Side-chain swaps in a nanobody against a bacterial plasmid stabilization protein

The nanobody covers a surface of a bacterial plasmid stabilization protein where the N-terminal strand lies beside helices, combining nonpolar side chains with acidic and basic ones. All structures and binding effects described here are model predictions, and experiments might show something different.

Target sequence: MILARTERFKKEFTRLPLSLKGRAEKQLALLLQNPAHPSLHVEKMRGYPDIWEGRIAEGYRFTFQITGTAYLLRRIGTHDILKRP

Starting nanobody: QVQLVESGGGLVQAGDSLRVSCAGSGFDFSLDSVGWFRQAPGKEREFVASILFESMKYYADSVRGRFTISRDNAESMMYLQMNSLKPEDTAVYYCAAANGISLDIVYRGGYDYWGQGTQVTVSS

Numbering is sequential along each chain and follows no antibody scheme. Each design is made from and compared with the parent, the best nanobody so far. Residues belong to the nanobody unless marked as the target's.

The first design is L31H+I101F+S102T. In the parent, L31 of CDR1 grazes target R5, while in CDR3, I101 forms a backbone-to-backbone hydrogen bond with target L3 and S102 rests against target I2. Predicted affinity falls, and the nanobody has no reliable placement. A bulky ring may fit poorly beside the target strand, though the three swaps cannot be separated.

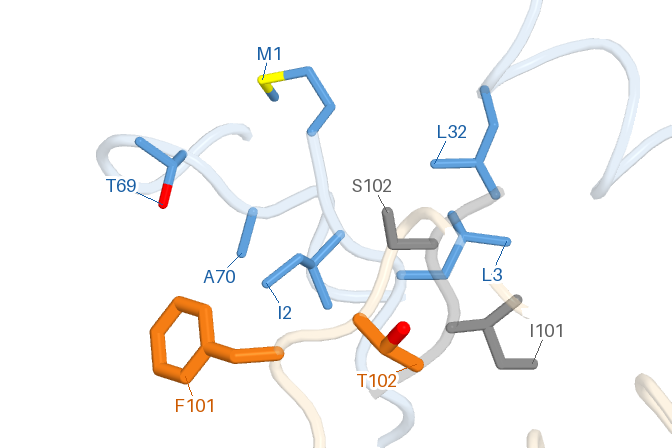
I101F+S102T overlaid on the parent's pose near target I2, L3 and L32, with old side chains gray, new ones orange and target residues blue. Each close-up shows one of several predicted models, with close polar atoms joined by dashes; some don't hold up in repeat predictions, and the text doesn't count them.

S30R+F53M+E54K reaches into CDR2. S30 has no stable contact, F53 lies against target L3, R5, E25 and L28, and E54 touches target F13 and makes a backbone hydrogen bond to target E25 despite their like charges. The combination is computed to be unfavorable, with an uncertain binding mode. Any relief of charge repulsion by lysine may be outweighed by loss of the aromatic ring.

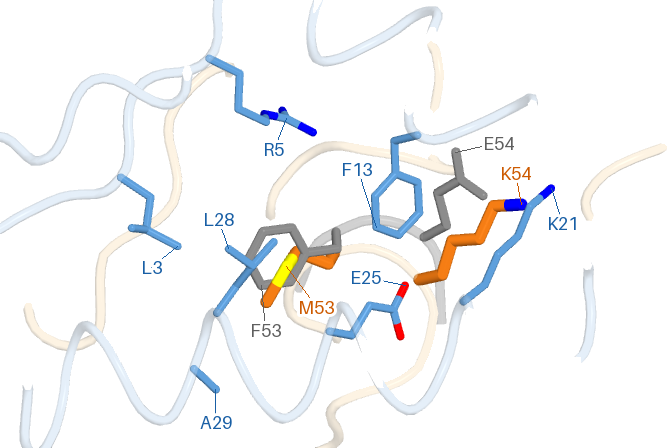
F53M+E54K with target L3, R5, F13, E25 and L28.

In L31P+M56I+R108G, the main contacts at stake are those of M56 with target E25 and A29; L31 is marginal and R108 has no regular partner. Predicted affinity is essentially unchanged, so the parent stays. I56 touches only target E25, while D32 gains packing against target R5 and I101 against target L3. These small shifts may cancel.

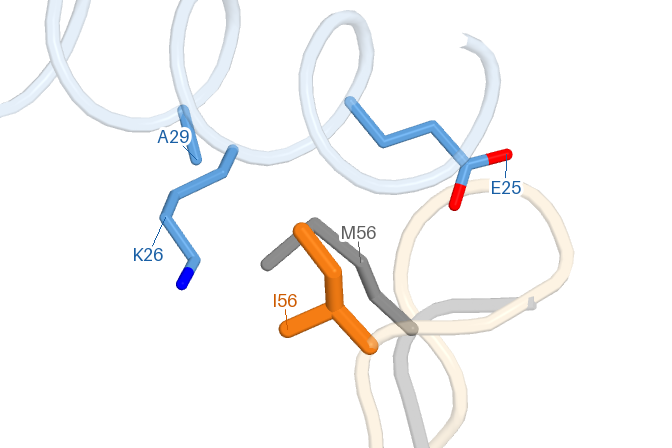
M56I beside target E25, K26 and A29.

L31P+F53Y+I101V pairs the same proline with a hydroxyl on the ring facing target L3 and L28 and a shorter side chain on the residue bonded to target L3. The modelled interface deteriorates, and no dependable pose emerges. One possible cost is burying a hydroxyl among nonpolar groups.

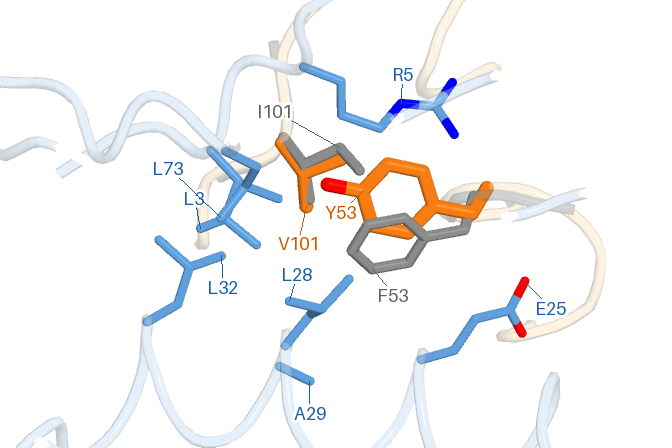
F53Y+I101V with target L3, R5, L28 and L32.

L31D+F53I+S102Y replaces that ring with a branched aliphatic group and alters the residues next to target R5 and I2. The result is a predicted loss, with contacts too uncertain to assign. Hydrophobicity alone may not substitute for the flat shape of phenylalanine.

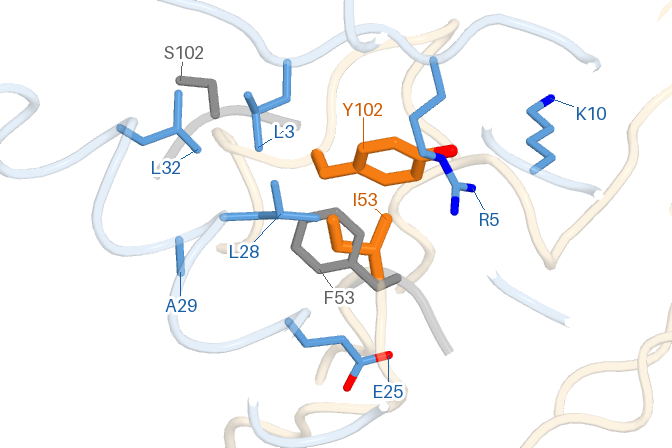
F53I+S102Y on the parent's pose, near target L3, R5, E25 and L28.

L31Y+D32Q+F53K changes three neighbors of target R5, including D32, which forms a salt bridge with it. The design is expected to reduce affinity and cannot be placed with confidence. Removing an acid and adding a positive charge near arginine plausibly turns attraction into repulsion.

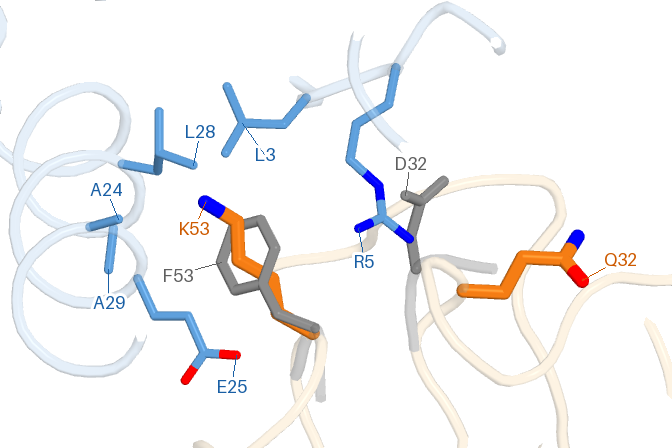
D32Q+F53K on the parent's pose, with target L3, R5, E25 and L28.

E54K+S55K+M56K puts lysines around target E25, to which E54 and S55 hydrogen-bond and against which M56 lies. Predicted affinity falls, and the pose is unresolved. Although opposite charges attract, this glutamate may be better served by close-fitting hydrogen bonds than by long, mutually repelling side chains.

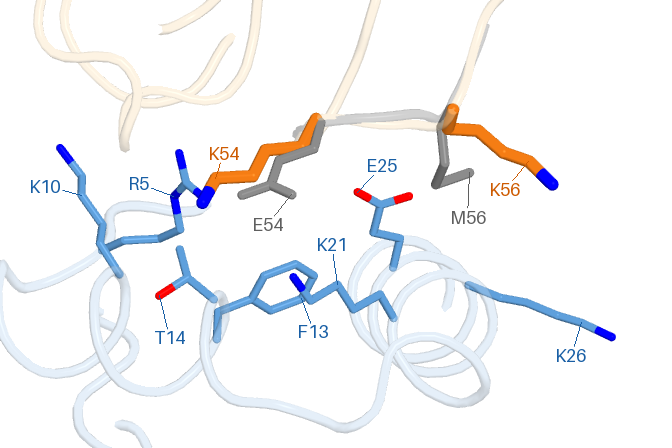
E54K+M56K on the parent's pose, near target F13, K21, E25 and K26.

S30D+L31P+N99D alters peripheral residues, of which only L31 brushes the target, at R5. The modelled interface is about as good as before, and the swaps are not kept. D30 forms a salt bridge with target K10, P31 still skims target R5, and D99 finds no partner. An exposed ion pair may barely repay the cost of displacing water.

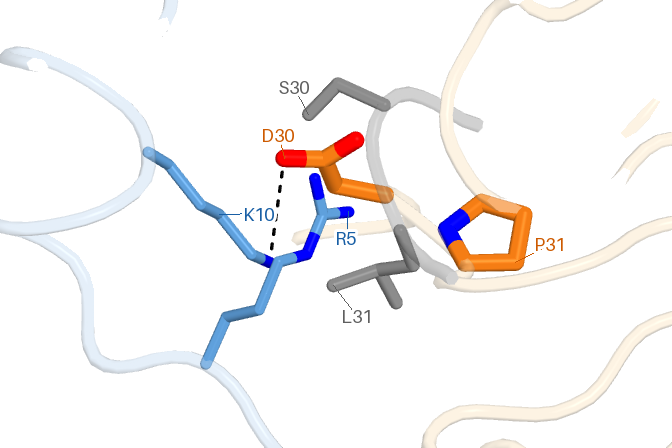
S30D+L31P with target R5 and K10.

E54R+M56H+L103Y changes two CDR2 residues spanning target F13, E25 and A29, along with the CDR3 leucine that meets target Q33. The set is computed to be unfavorable and yields no trustworthy geometry. Arginine at 54, like lysine earlier, may be poorly suited to the nearby target K21.

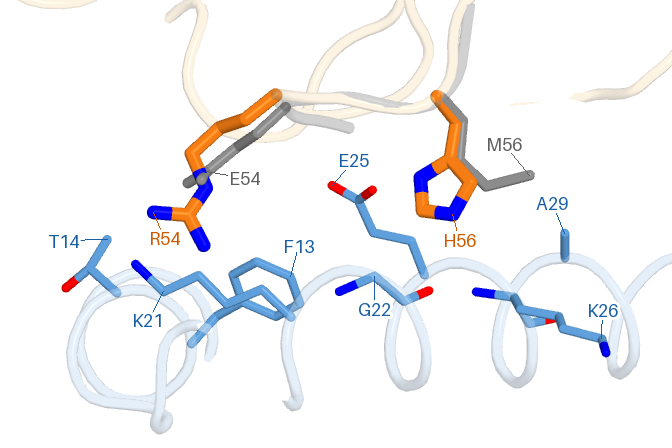
E54R+M56H on the parent's pose, with target F13, K21, E25 and A29.

M56L+G100V+I101V involves only nonpolar side chains. M56 lies on target E25 and A29, G100 scarcely reaches target I2 and L3, and I101 bonds to the backbone of target L3. Predicted affinity rises, and this design becomes the parent. V100 now packs against target I2, V101 keeps the backbone bond while contacting target L3 and L32, and L56 remains on target E25. Valine favors extended backbones and may help CDR3 pair with the target strand, although no swap is tested alone.

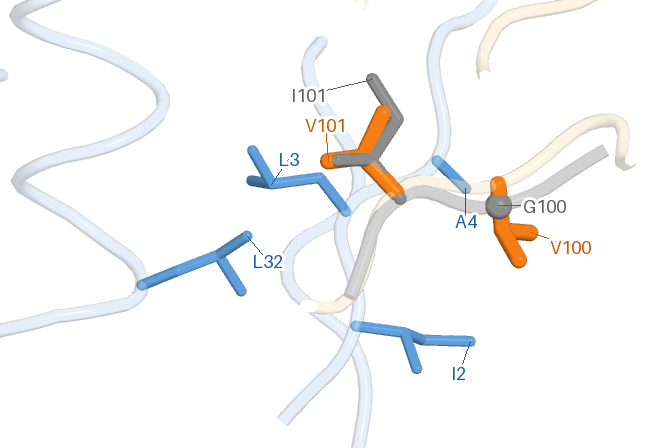
G100V+I101V beside target I2, L3, A4 and L32.

F53S+Y58G+V101T removes the ring lying on target L3 and L28, deletes a tyrosine that grazes target A29, and makes the valine on target L3 and L32 polar. The modelled interface deteriorates sharply, leaving no credible pose. Loss of nonpolar packing from both loops is a likely cause.

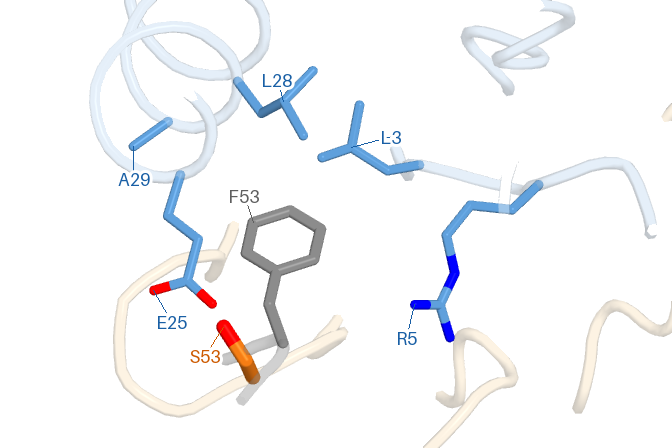
F53S with target L3, R5, E25, L28 and A29.

F53E+V100L+V101E places acids at both positions that pack against target L3 and enlarges the residue on target I2. A large predicted loss follows, with no settled placement. Carboxylates are costly to bury against leucines, and E53 could also repel target E25.

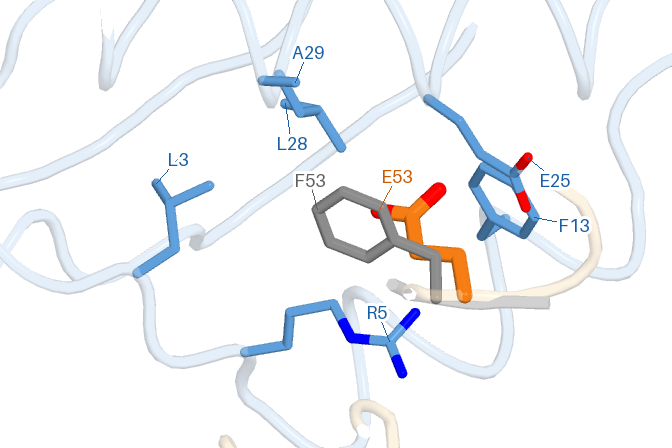
F53E on the parent's pose, near target L3, R5, E25 and L28.

F53W+V101M+L103T instead enlarges those two neighbors of target L3 and shortens L103, which in this parent touches target L32 and Q33. This is expected to reduce affinity greatly, and the new contacts are indeterminate. The nonpolar patch may have limited room, or the leucine may be missed.

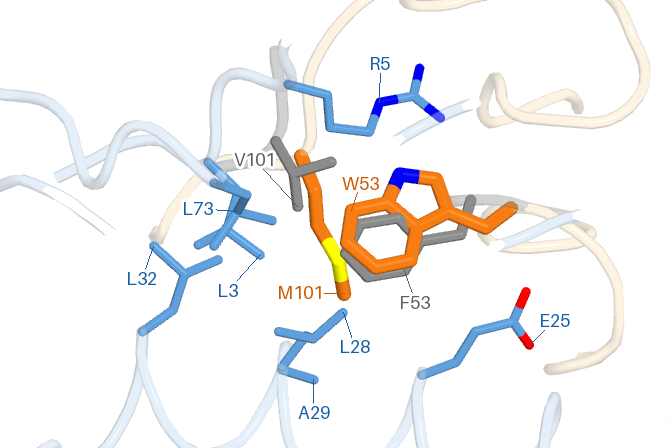
F53W+V101M with target L3, R5, L28 and L32.

S30D+S33T+I105F lies at the margins: S30 lightly contacts target R5 and K10, while S33 and I105 have no lasting partners. The modelled interface improves, and all three swaps pass into the new parent. None of the new residues touches the target consistently, so the contacts do not explain the gain.

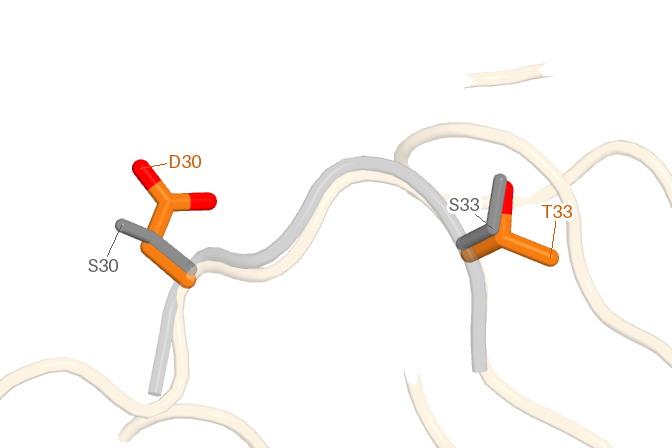
S30D+S33T, with no target residue near enough to draw.

V100G+V101I+R108G returns the valines on target I2, L3 and L32 to their starting identities and removes a noncontacting arginine. The effect is computed to be roughly neutral, and the parent is retained. G100 loses the packing with target I2, while I101 keeps the backbone bond and touches target L32. The valines thus appear dispensable in this combination, which cautions against crediting them alone for the earlier gain.

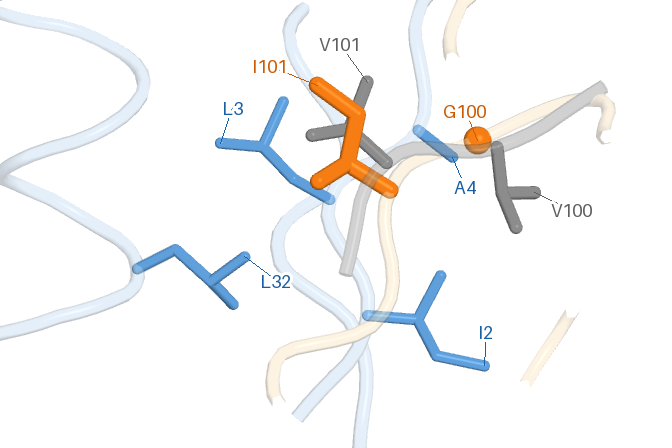
V100G+V101I beside target I2, L3, A4 and L32.

D32R+L52H+F53Y reverses the charge paired with target R5, replaces a leucine that skims target E25, and again adds a hydroxyl to the ring on target L3 and L28. Predicted affinity falls steeply, and the binding mode is undefined. Repulsion between arginines is plausible, and tyrosine may add to the cost.

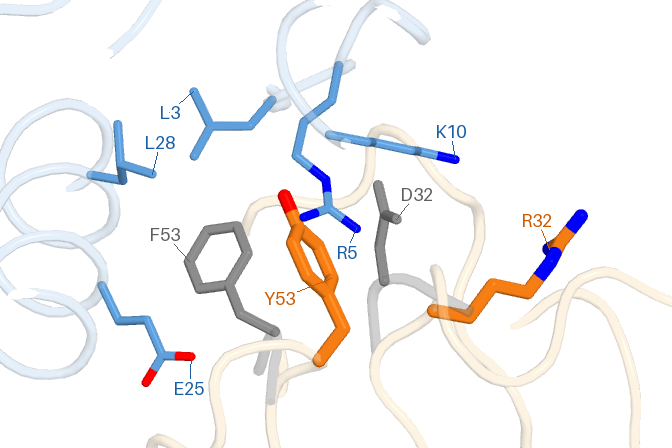
D32R+F53Y on the parent's pose, with target L3, R5, K10, E25 and L28.

F53D+S55Y exchanges the same ring for a short acid and puts a large aromatic in place of the serine hydrogen-bonded to target E25. The pair is computed to be strongly unfavorable, without a reliable pose. Aspartate probably forfeits the packing, while tyrosine is unlikely to reproduce serine's short-range bond.

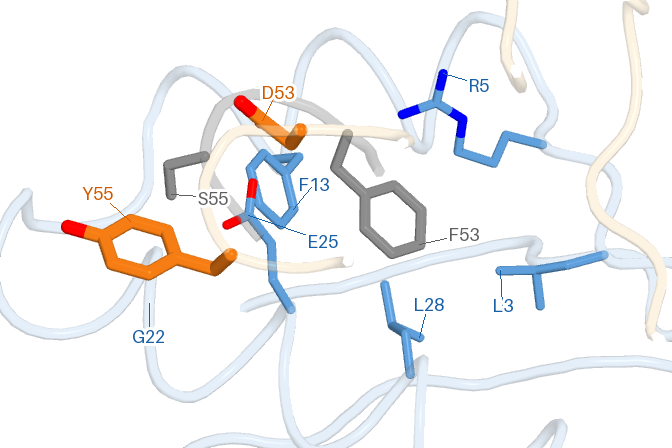
F53D+S55Y with target L3, R5, F13, E25 and L28.

L31P+V106S changes two residues that have no persistent target contact in the parent. The result is a large predicted gain, and both swaps are kept. Neither new residue engages the target, but E54 gains a salt bridge with target K21 and V101 loses its packing against target L32. The effect is presumably indirect, perhaps through loop shape. Earlier designs containing L31P show no predicted gain, so proline alone cannot be credited.

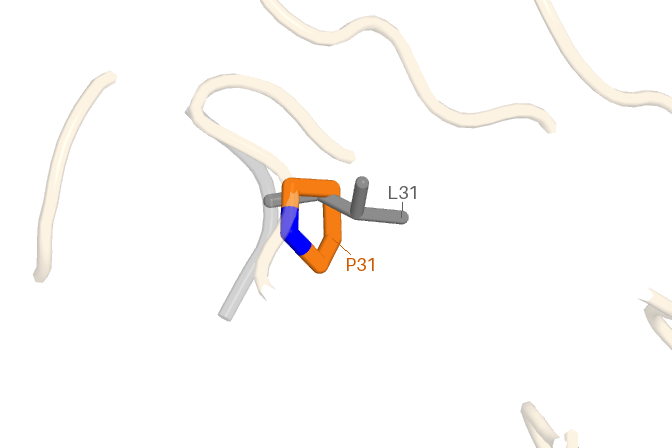
L31P, with no target residue within drawing range.

This design is the best overall, with predicted affinity far above that of the start. It carries S30D+L31P+S33T+M56L+G100V+I101V+I105F+V106S.

Final nanobody: QVQLVESGGGLVQAGDSLRVSCAGSGFDFDPDTVGWFRQAPGKEREFVASILFESLKYYADSVRGRFTISRDNAESMMYLQMNSLKPEDTAVYYCAAANVVSLDFSYRGGYDYWGQGTQVTVSS

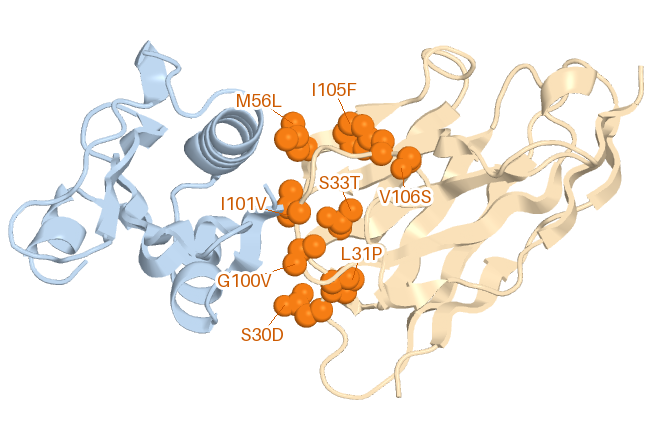
The final complex, with the target pale blue, the nanobody pale orange and side chains that differ from the start as orange spheres.

Against this target, the predictions favor a closely fitted nonpolar center with a polar rim. Phenylalanine at 53 covers target L3, R5, E25 and L28, and every design replacing it shows a predicted loss, though always alongside other swaps. Next to it, a small hydrogen-bonding S55 and a nonpolar L56 engage target E25. In CDR3, valine or isoleucine at 101 pairs with the backbone of target L3, flanked in the final model by V100 on target I2 and L103 on target L32 and Q33.

At the rim, the predictions favor acids facing the target's basic residues: D32 with target R5 and K10, E54 with target K21 and, less decisively, D30 with target K10. They disfavor designs with positive charge at 32 or 53 through 56, a bulky residue at 55, or a polar, long or aromatic side chain at 101. Loop positions with little direct contact, such as 31, 33, 105 and 106, are worth varying in combination while the central contacts are preserved.